User: The target is a TF-B3 domain-containing protein from Malvoideae.

Target sequence: MSMISKQLTKSDIEKSLLMPTDSFGTFPVPFEGDPFFNVTAVDGTGKAWDFPCFVQPSEGIVSVGWLRFLSGKDVRAGDTVFLHRKPMDDGGGDLTASAKLKIEVKRKIRLMGEDIWAVLQ

Starting minibinder: SILDKIDPDLMKIILNPFNYILKVAKSEEAAKEQEERLVDFFELPEDIAKELKRVLRKEVEKYFKAKAKQ

Predicted complex (target, then binder):
Amino acid sequence: MSMISKQLTKSDIEKSLLMPTDSFGTFPVPFEGDPFFNVTAVDGTGKAWDFPCFVQPSEGIVSVGWLRFLSGKDVRAGDTVFLHRKPMDDGGGDLTASAKLKIEVKRKIRLMGEDIWAVLQ
Amino acid sequence: SILDKIDPDLMKIILNPFNYILKVAKSEEAAKEQEERLVDFFELPEDIAKELKRVLRKEVEKYFKAKAKQ
Repeated sequence: MSMISKQLTKSDIEKSLLMPTDSFGTFPVPFEGDPFFNVTAVDGTGKAWDFPCFVQPSEGIVSVGWLRFLSGKDVRAGDTVFLHRKPMDDGGGDLTASAKLKIEVKRKIRLMGEDIWAVLQ
Repeated sequence: SILDKIDPDLMKIILNPFNYILKVAKSEEAAKEQEERLVDFFELPEDIAKELKRVLRKEVEKYFKAKAKQ
């Protein structure tokens, strides 16, 4: 199982989510000549989202197109995105079997001296 | 042009990967498809996205025409 988390910058929420290429060791890296790939993830409500991604190997980054996902969620700089790889298929050797990703954005809230994570919907 | 409404910093962010597409694309057809995907990636307002696609498509055509003469 792999997990990616990032504290979001203003650019991440206004333009595109930037991730280092080394944080995608579990994602397919596109072959030379086509820098685009798609990532499917399921949110906490069970809705599936298809995210276009663009890799720039010389810059060491992947850009994730996620503004539709952010719409209506009141996400702000300083919030944290979590991407978890979850095994969803019990038939692991099938041609169509693949791990599913879960995506959540959470805000750390200080409550009575304790930090807790609130999921943004 | 309505492209003047695009934030200049955002335009630079778009043009960097566009130049990468021109360098790595396997064909003119692939580059045209990839430039449209690039514009859609940034989720620009529809009228702006349409004009940017038109302009970048012309740049793809110009690039491959010049490359064929080399």

All structures and binding outcomes discussed here come from computation, not measurement.

What does changing the binder's F to W at position 41 do?

Reply: This variant is predicted to bind worse. In the binder's second helix, F41 rests against the target's S16, P52, C53, F54, S63, V64 and G65. With tryptophan, the binder cannot be placed reliably, perhaps because the larger ring fits this patch poorly. The starting design remains the incumbent, the best so far.

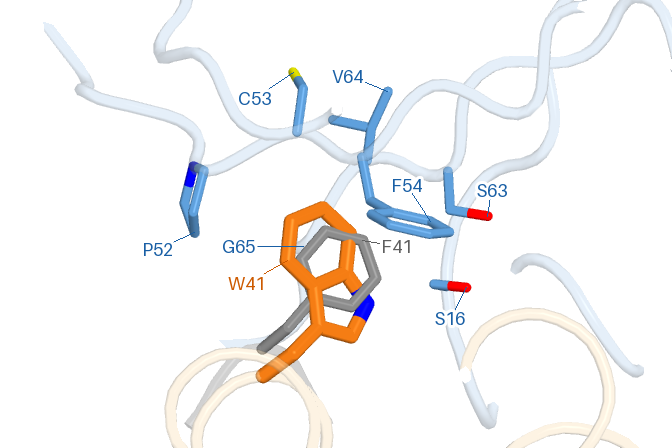
F to W at position 41 near target P52, F54 and S63, with the old side chain gray, the new one orange and target residues blue. Throughout, dashed lines are the polar contacts of just the one model drawn; the text follows the consensus of the predictions, so the two can differ.

User: What about K to R at position 26 with R to G at position 37?

Reply: The pair is expected to reduce affinity sharply. The binder's loop residue K26 only grazes target E32 and G33, while its R37, in helix 2, forms a salt bridge with target D34 and leans on F36. The variant has no dependable binding mode. Glycine removes that side chain and may loosen the helix, though the two changes are not separated here.

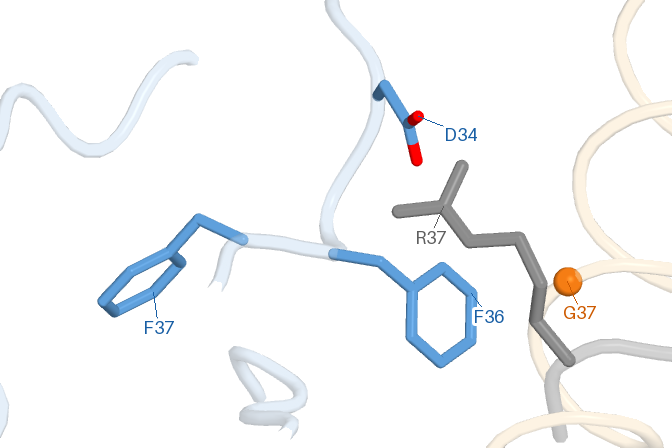
R to G at position 37, beside target D34, F36 and F37.

User: And Q to K at position 34?

Reply: The calculation disfavors it. Binder Q34, in helix 2, hydrogen-bonds to the backbone of target G33 and touches F36. Lysine leaves the binder's placement uncertain, possibly because a charge is poorly accommodated against this largely nonpolar surface.

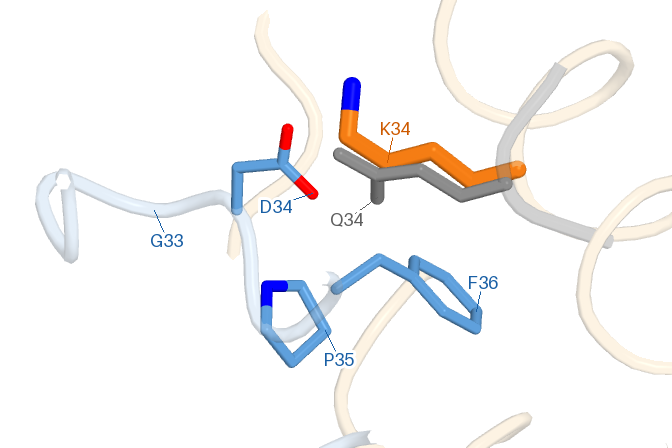
Q to K at position 34, with target G33, D34, P35 and F36.

User: How does V to I at position 24 fare with Q to L at position 34?

Reply: Predicted binding is about the same, so the incumbent stays. In helix 1, binder I24 touches target P35 where valine touches G33. Binder L34 gives up the backbone hydrogen bond but lies against target P35 and F36, and several neighboring contacts shift. Added nonpolar contact may offset the lost bond.

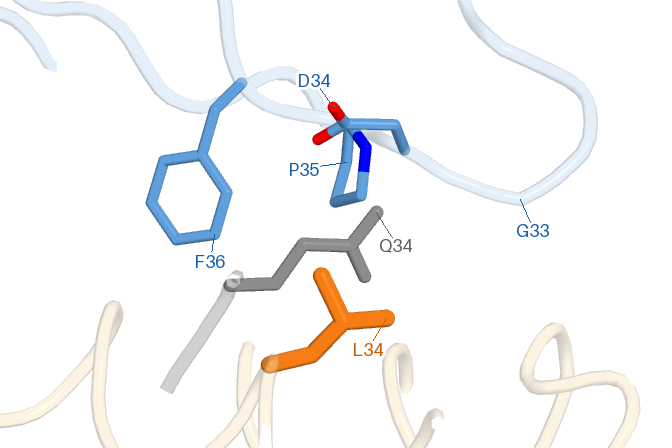
Q to L at position 34, with target G33, D34, P35 and F36.

User: Suppose K to R at position 26 comes with F to M at position 41?

Reply: Together they are predicted to strengthen binding, and this variant becomes the incumbent. Binder R26 lies along target E32 and hydrogen-bonds to the backbones of F31 and E32, where lysine makes only glancing contact. Binder M41 keeps target P52, F54, S63 and V64, loses S16, C53 and G65, and adds F36. Elsewhere, binder Y20 reaches target F54 and binder F42 reaches target K15. Either the new hydrogen bonds or methionine's flexibility could help, but neither change can take the credit alone.

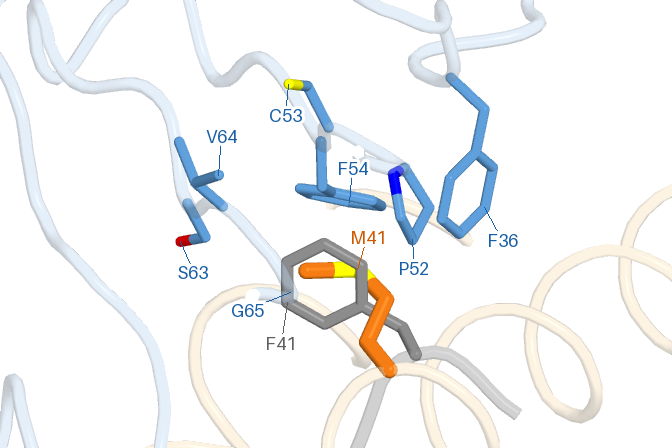
F to M at position 41, among target F36, P52, F54 and S63.

User: What happens with L to K at position 10?

Reply: This change is predicted to diminish binding greatly. Binder L10, in helix 1, sits against target K15, whose long hydrocarbon stem can partner a leucine. The variant yields no trustworthy complex, plausibly because it puts one positive charge beside another.

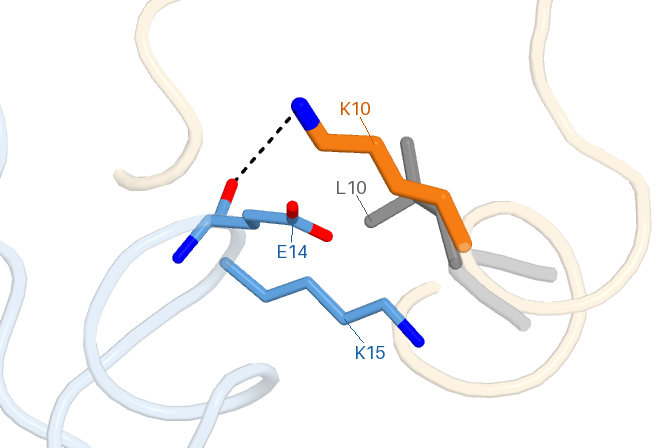
L to K at position 10, next to target E14 and K15.

User: How about D to S at position 7, A to K at position 25 and R to E at position 26?

Reply: The variant is predicted to bind far worse. All three positions are in binder loops. Binder D7 forms a salt bridge with target K15, despite the like-charged E14 nearby. Binder A25 brushes target G33, and binder R26 bonds to the target backbone. No reliable arrangement emerges for the variant. Losing the salt bridge and placing glutamate near target E32 are both plausible costs, but their shares are unknown.

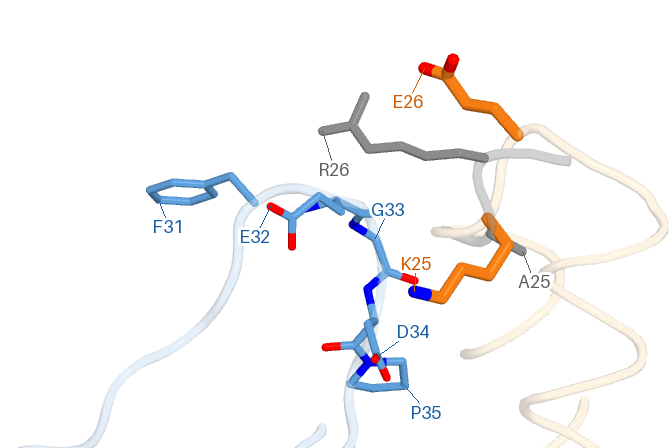
R to E at position 26 and A to K at position 25, overlaid on the earlier design's pose beside target F31 through P35.

User: What of Y to T at position 20, V to Y at position 24 and A to N at position 25?

Reply: These are strongly disfavored by the calculation. Binder Y20, in helix 1, spans target P35, F54 and P57, while the binder's V24 and, faintly, A25 meet target G33. The variant's position on the target is unresolved. Threonine probably cannot cover the same surface, and tyrosine at 24 may crowd the target loop, though no single cause is isolated.

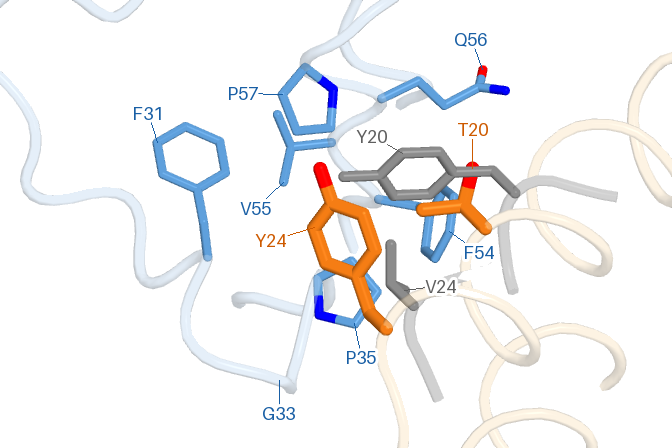
Y to T at position 20 and V to Y at position 24, near target G33, P35, F54 and P57.

User: And P to K at position 17?

Reply: It is expected to enhance affinity greatly, making this the new incumbent. Binder P17, in helix 1, touches target F54 and Q56. Lysine keeps the F54 contact and adds a hydrogen bond to target S63. Its long stem and polar tip seem well suited to an aromatic ring beside a hydroxyl, and replacing proline may also help the helix. Meanwhile, the binder's loop residue E43 trades a hydrogen bond to the backbone of target R68 for a salt bridge with that residue.

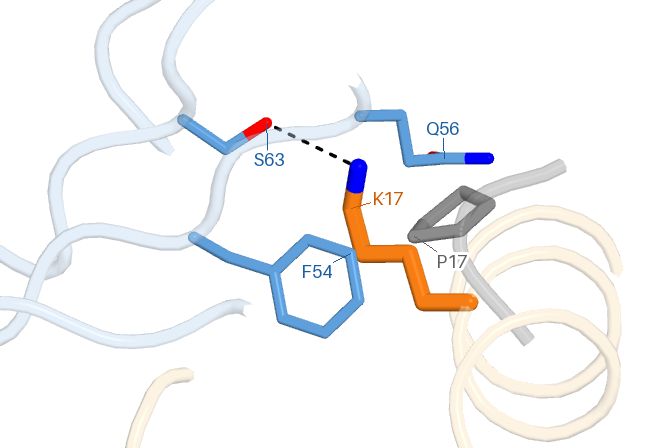
P to K at position 17, with target F54, Q56 and S63.

User: What does R to L at position 37 do?

Reply: Expected affinity is essentially unchanged, and the incumbent stands. In this design, binder R37 rests on target F36 without the earlier salt bridge to D34. Leucine also meets F36, which suggests that nonpolar contact is enough here.

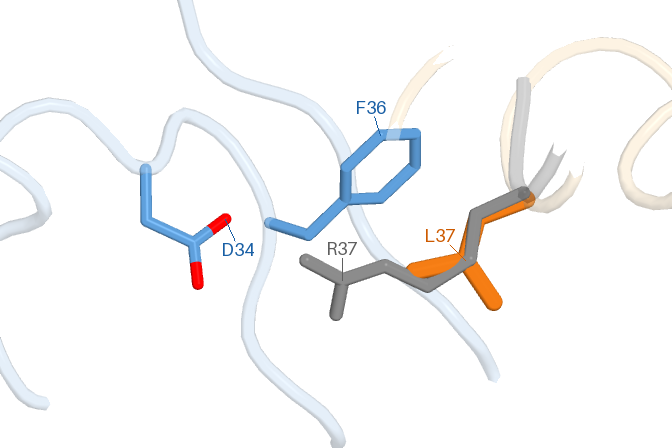
R to L at position 37, beside target D34 and F36.

User: How does M to W at position 41 fare?

Reply: Tryptophan is predicted to weaken binding. Binder M41 contacts target F36, P52, F54 and S63. W41 loses F36 but adds target C53, V64, G65 and a hydrogen bond to the P52 backbone, while binder N16 and K17 gain bonds to target Q56. However, binder F42 loses target K15, and binder E43 loses target L67. The bulky ring may displace its neighbors, although the contacts alone do not settle why the losses prevail.

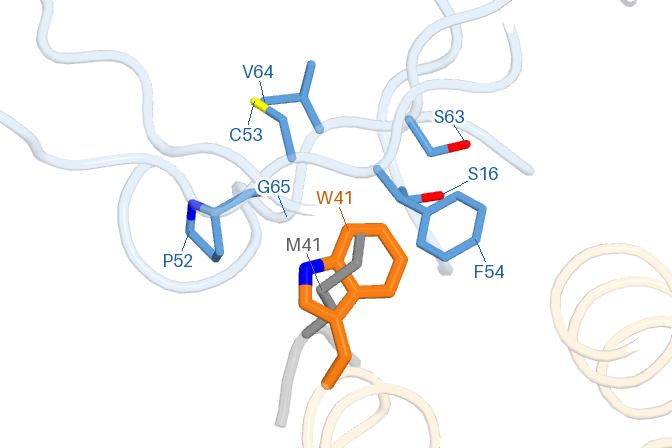
M to W at position 41, among target P52, C53, F54 and S63.

User: And R to V at position 37?

Reply: The calculation has no real preference, so arginine stays. Valine preserves the contact with target F36, again suggesting that the charge is dispensable. Binder R26 gains a salt bridge with target E32, without a net predicted benefit.

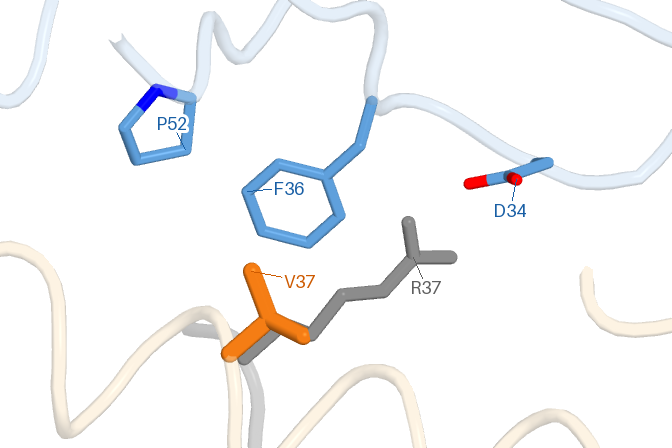
R to V at position 37, near target D34, F36 and P52.

User: What about V to I at position 24, F to Y at position 42 and K to A at position 62?

Reply: This combination is predicted to boost binding, and all three changes pass into the incumbent. Binder I24 extends valine's contact with target G33 to D34 and P35. Binder Y42, in helix 2, meets target K15 just as phenylalanine does, and position 62, in helix 3, has no lasting target contact either way. Binder M41 loses target F36 and P52. Isoleucine's wider reach is a tempting explanation, but it is not isolated, and the earlier variant containing it shows no predicted gain.

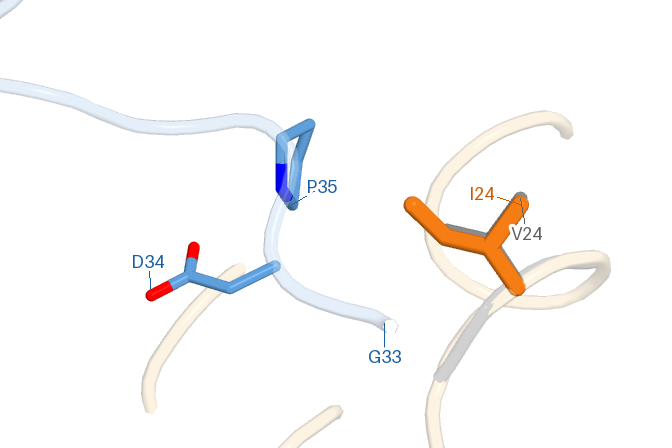
V to I at position 24, against target G33, D34 and P35.

User: What follows from Q to V at position 34?

Reply: The variant is predicted to bind about as well, and is not carried forward. Binder Q34 bonds to the backbone of target G33 and touches P35. Valine loses the bond but meets target P35 and F36, and binder L38 and M41 also pick up that F36. As with leucine here, nonpolar contact appears to compensate.

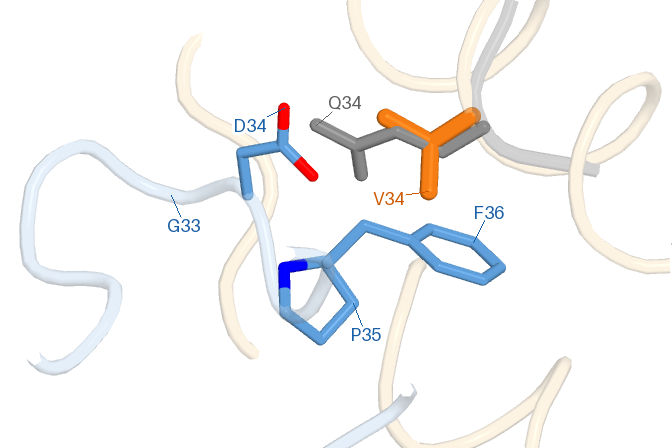
Q to V at position 34, with target G33, D34, P35 and F36.

User: And R to N at position 26?

Reply: Predicted affinity holds level, leaving the incumbent in place. Asparagine lacks arginine's broader contact with target E32 but keeps the hydrogen bond to its backbone. That bond may matter more than length or charge.

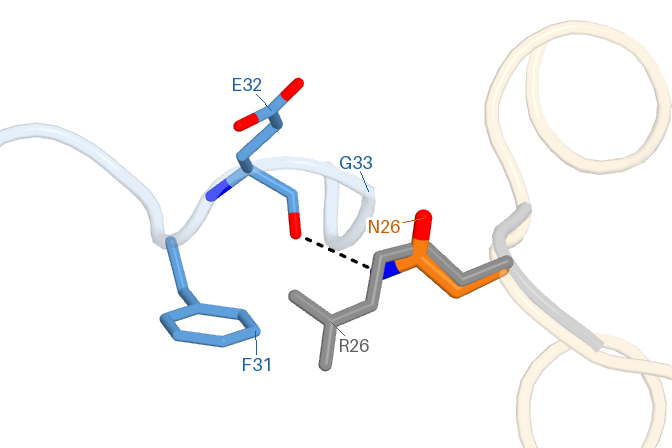
R to N at position 26, beside target F31, E32 and G33.

User: How does M to T at position 41 fare with Y to Q at position 42?

Reply: The two are predicted to weaken binding severely. Binder M41 touches target F54 and S63, whereas threonine meets only P52. Binder Q42 does not maintain tyrosine's contact with target K15, and binder E43 loses target L67. Smaller, more polar side chains seem to leave this end of helix 2 poorly seated, though either change could dominate.

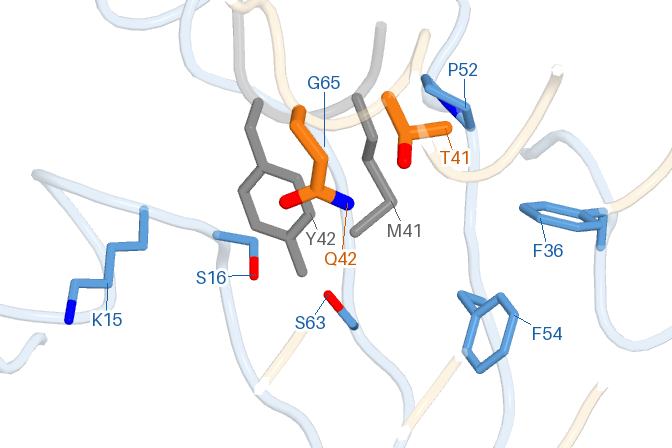
M to T at position 41 and Y to Q at position 42, near target K15, P52, F54 and S63.

User: What about R to M at position 37 with M to T at position 41?

Reply: This pair is expected to reduce affinity, so the incumbent stays. Binder M37 keeps the contact with target F36, but binder T41 loses target F54 and S63 and merely skims K15, S16, F36, G65 and L67. Since leucine and valine are tolerated at 37, threonine's short reach is the likelier cause.

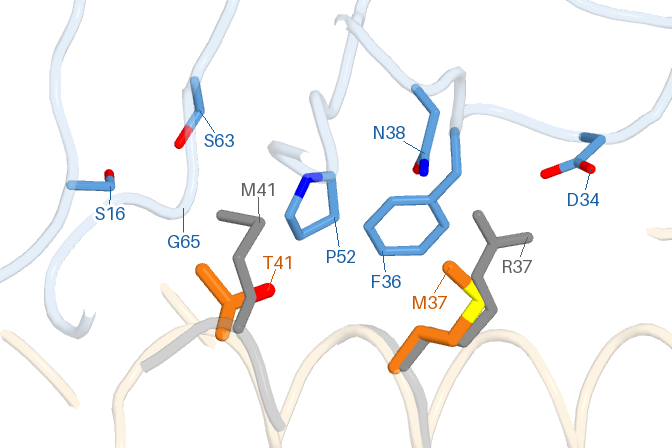
M to T at position 41 and R to M at position 37, near target S16, F36, S63 and G65.

User: Which design comes out best overall?

Reply: It is the incumbent carrying P to K at position 17, V to I at position 24, K to R at position 26, F to M at position 41, F to Y at position 42 and K to A at position 62. It is predicted to bind far better than the start, with a confidently modelled interface.

Its sequence: SILDKIDPDLMKIILNKFNYILKIARSEEAAKEQEERLVDMYELPEDIAKELKRVLRKEVEAYFKAKAKQ

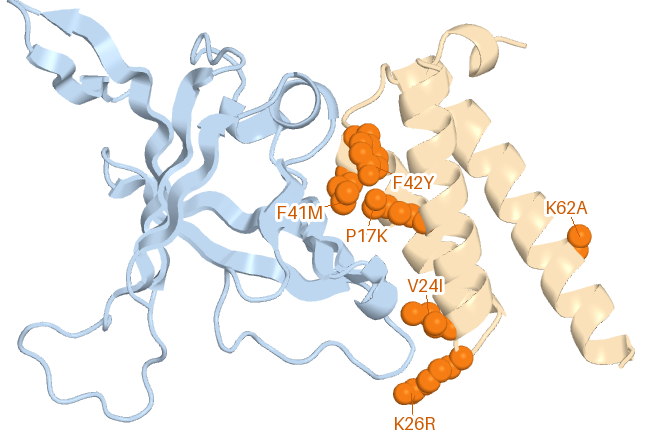
The whole final complex, with the target pale blue, the binder pale orange and side chains that differ from the start as orange spheres.

User: What does this target want from a binder?

Reply: The predictions favor covering target F54 with binder K17, Y20, I21 and M41. Lysine at 17, which also bonds to target S63, has the clearest individual support. At 41 they favor a medium-sized nonpolar side chain, with methionine in the best design and variants carrying tryptophan or threonine disfavored.

Along the target's stretch from E32 to F36, they favor a branched nonpolar residue at binder position 24 and a hydrogen-bonding one, arginine or asparagine, at 26. Binder position 34 accepts glutamine or an aliphatic side chain, and 37 accepts arginine, leucine or valine. Around target K15, the favored design offers an acidic D7 and nonpolar surface from L10, I13 and Y42, while its E43 pairs with target R68.

The predictions argue against lysine at binder positions 10 and 34. Less certainly, because those changes come in combinations, they also argue against glycine at 37, glutamate at 26, a bulky ring at 24, and giving up the acid at 7 or the aromatic side chains at 20 and 42.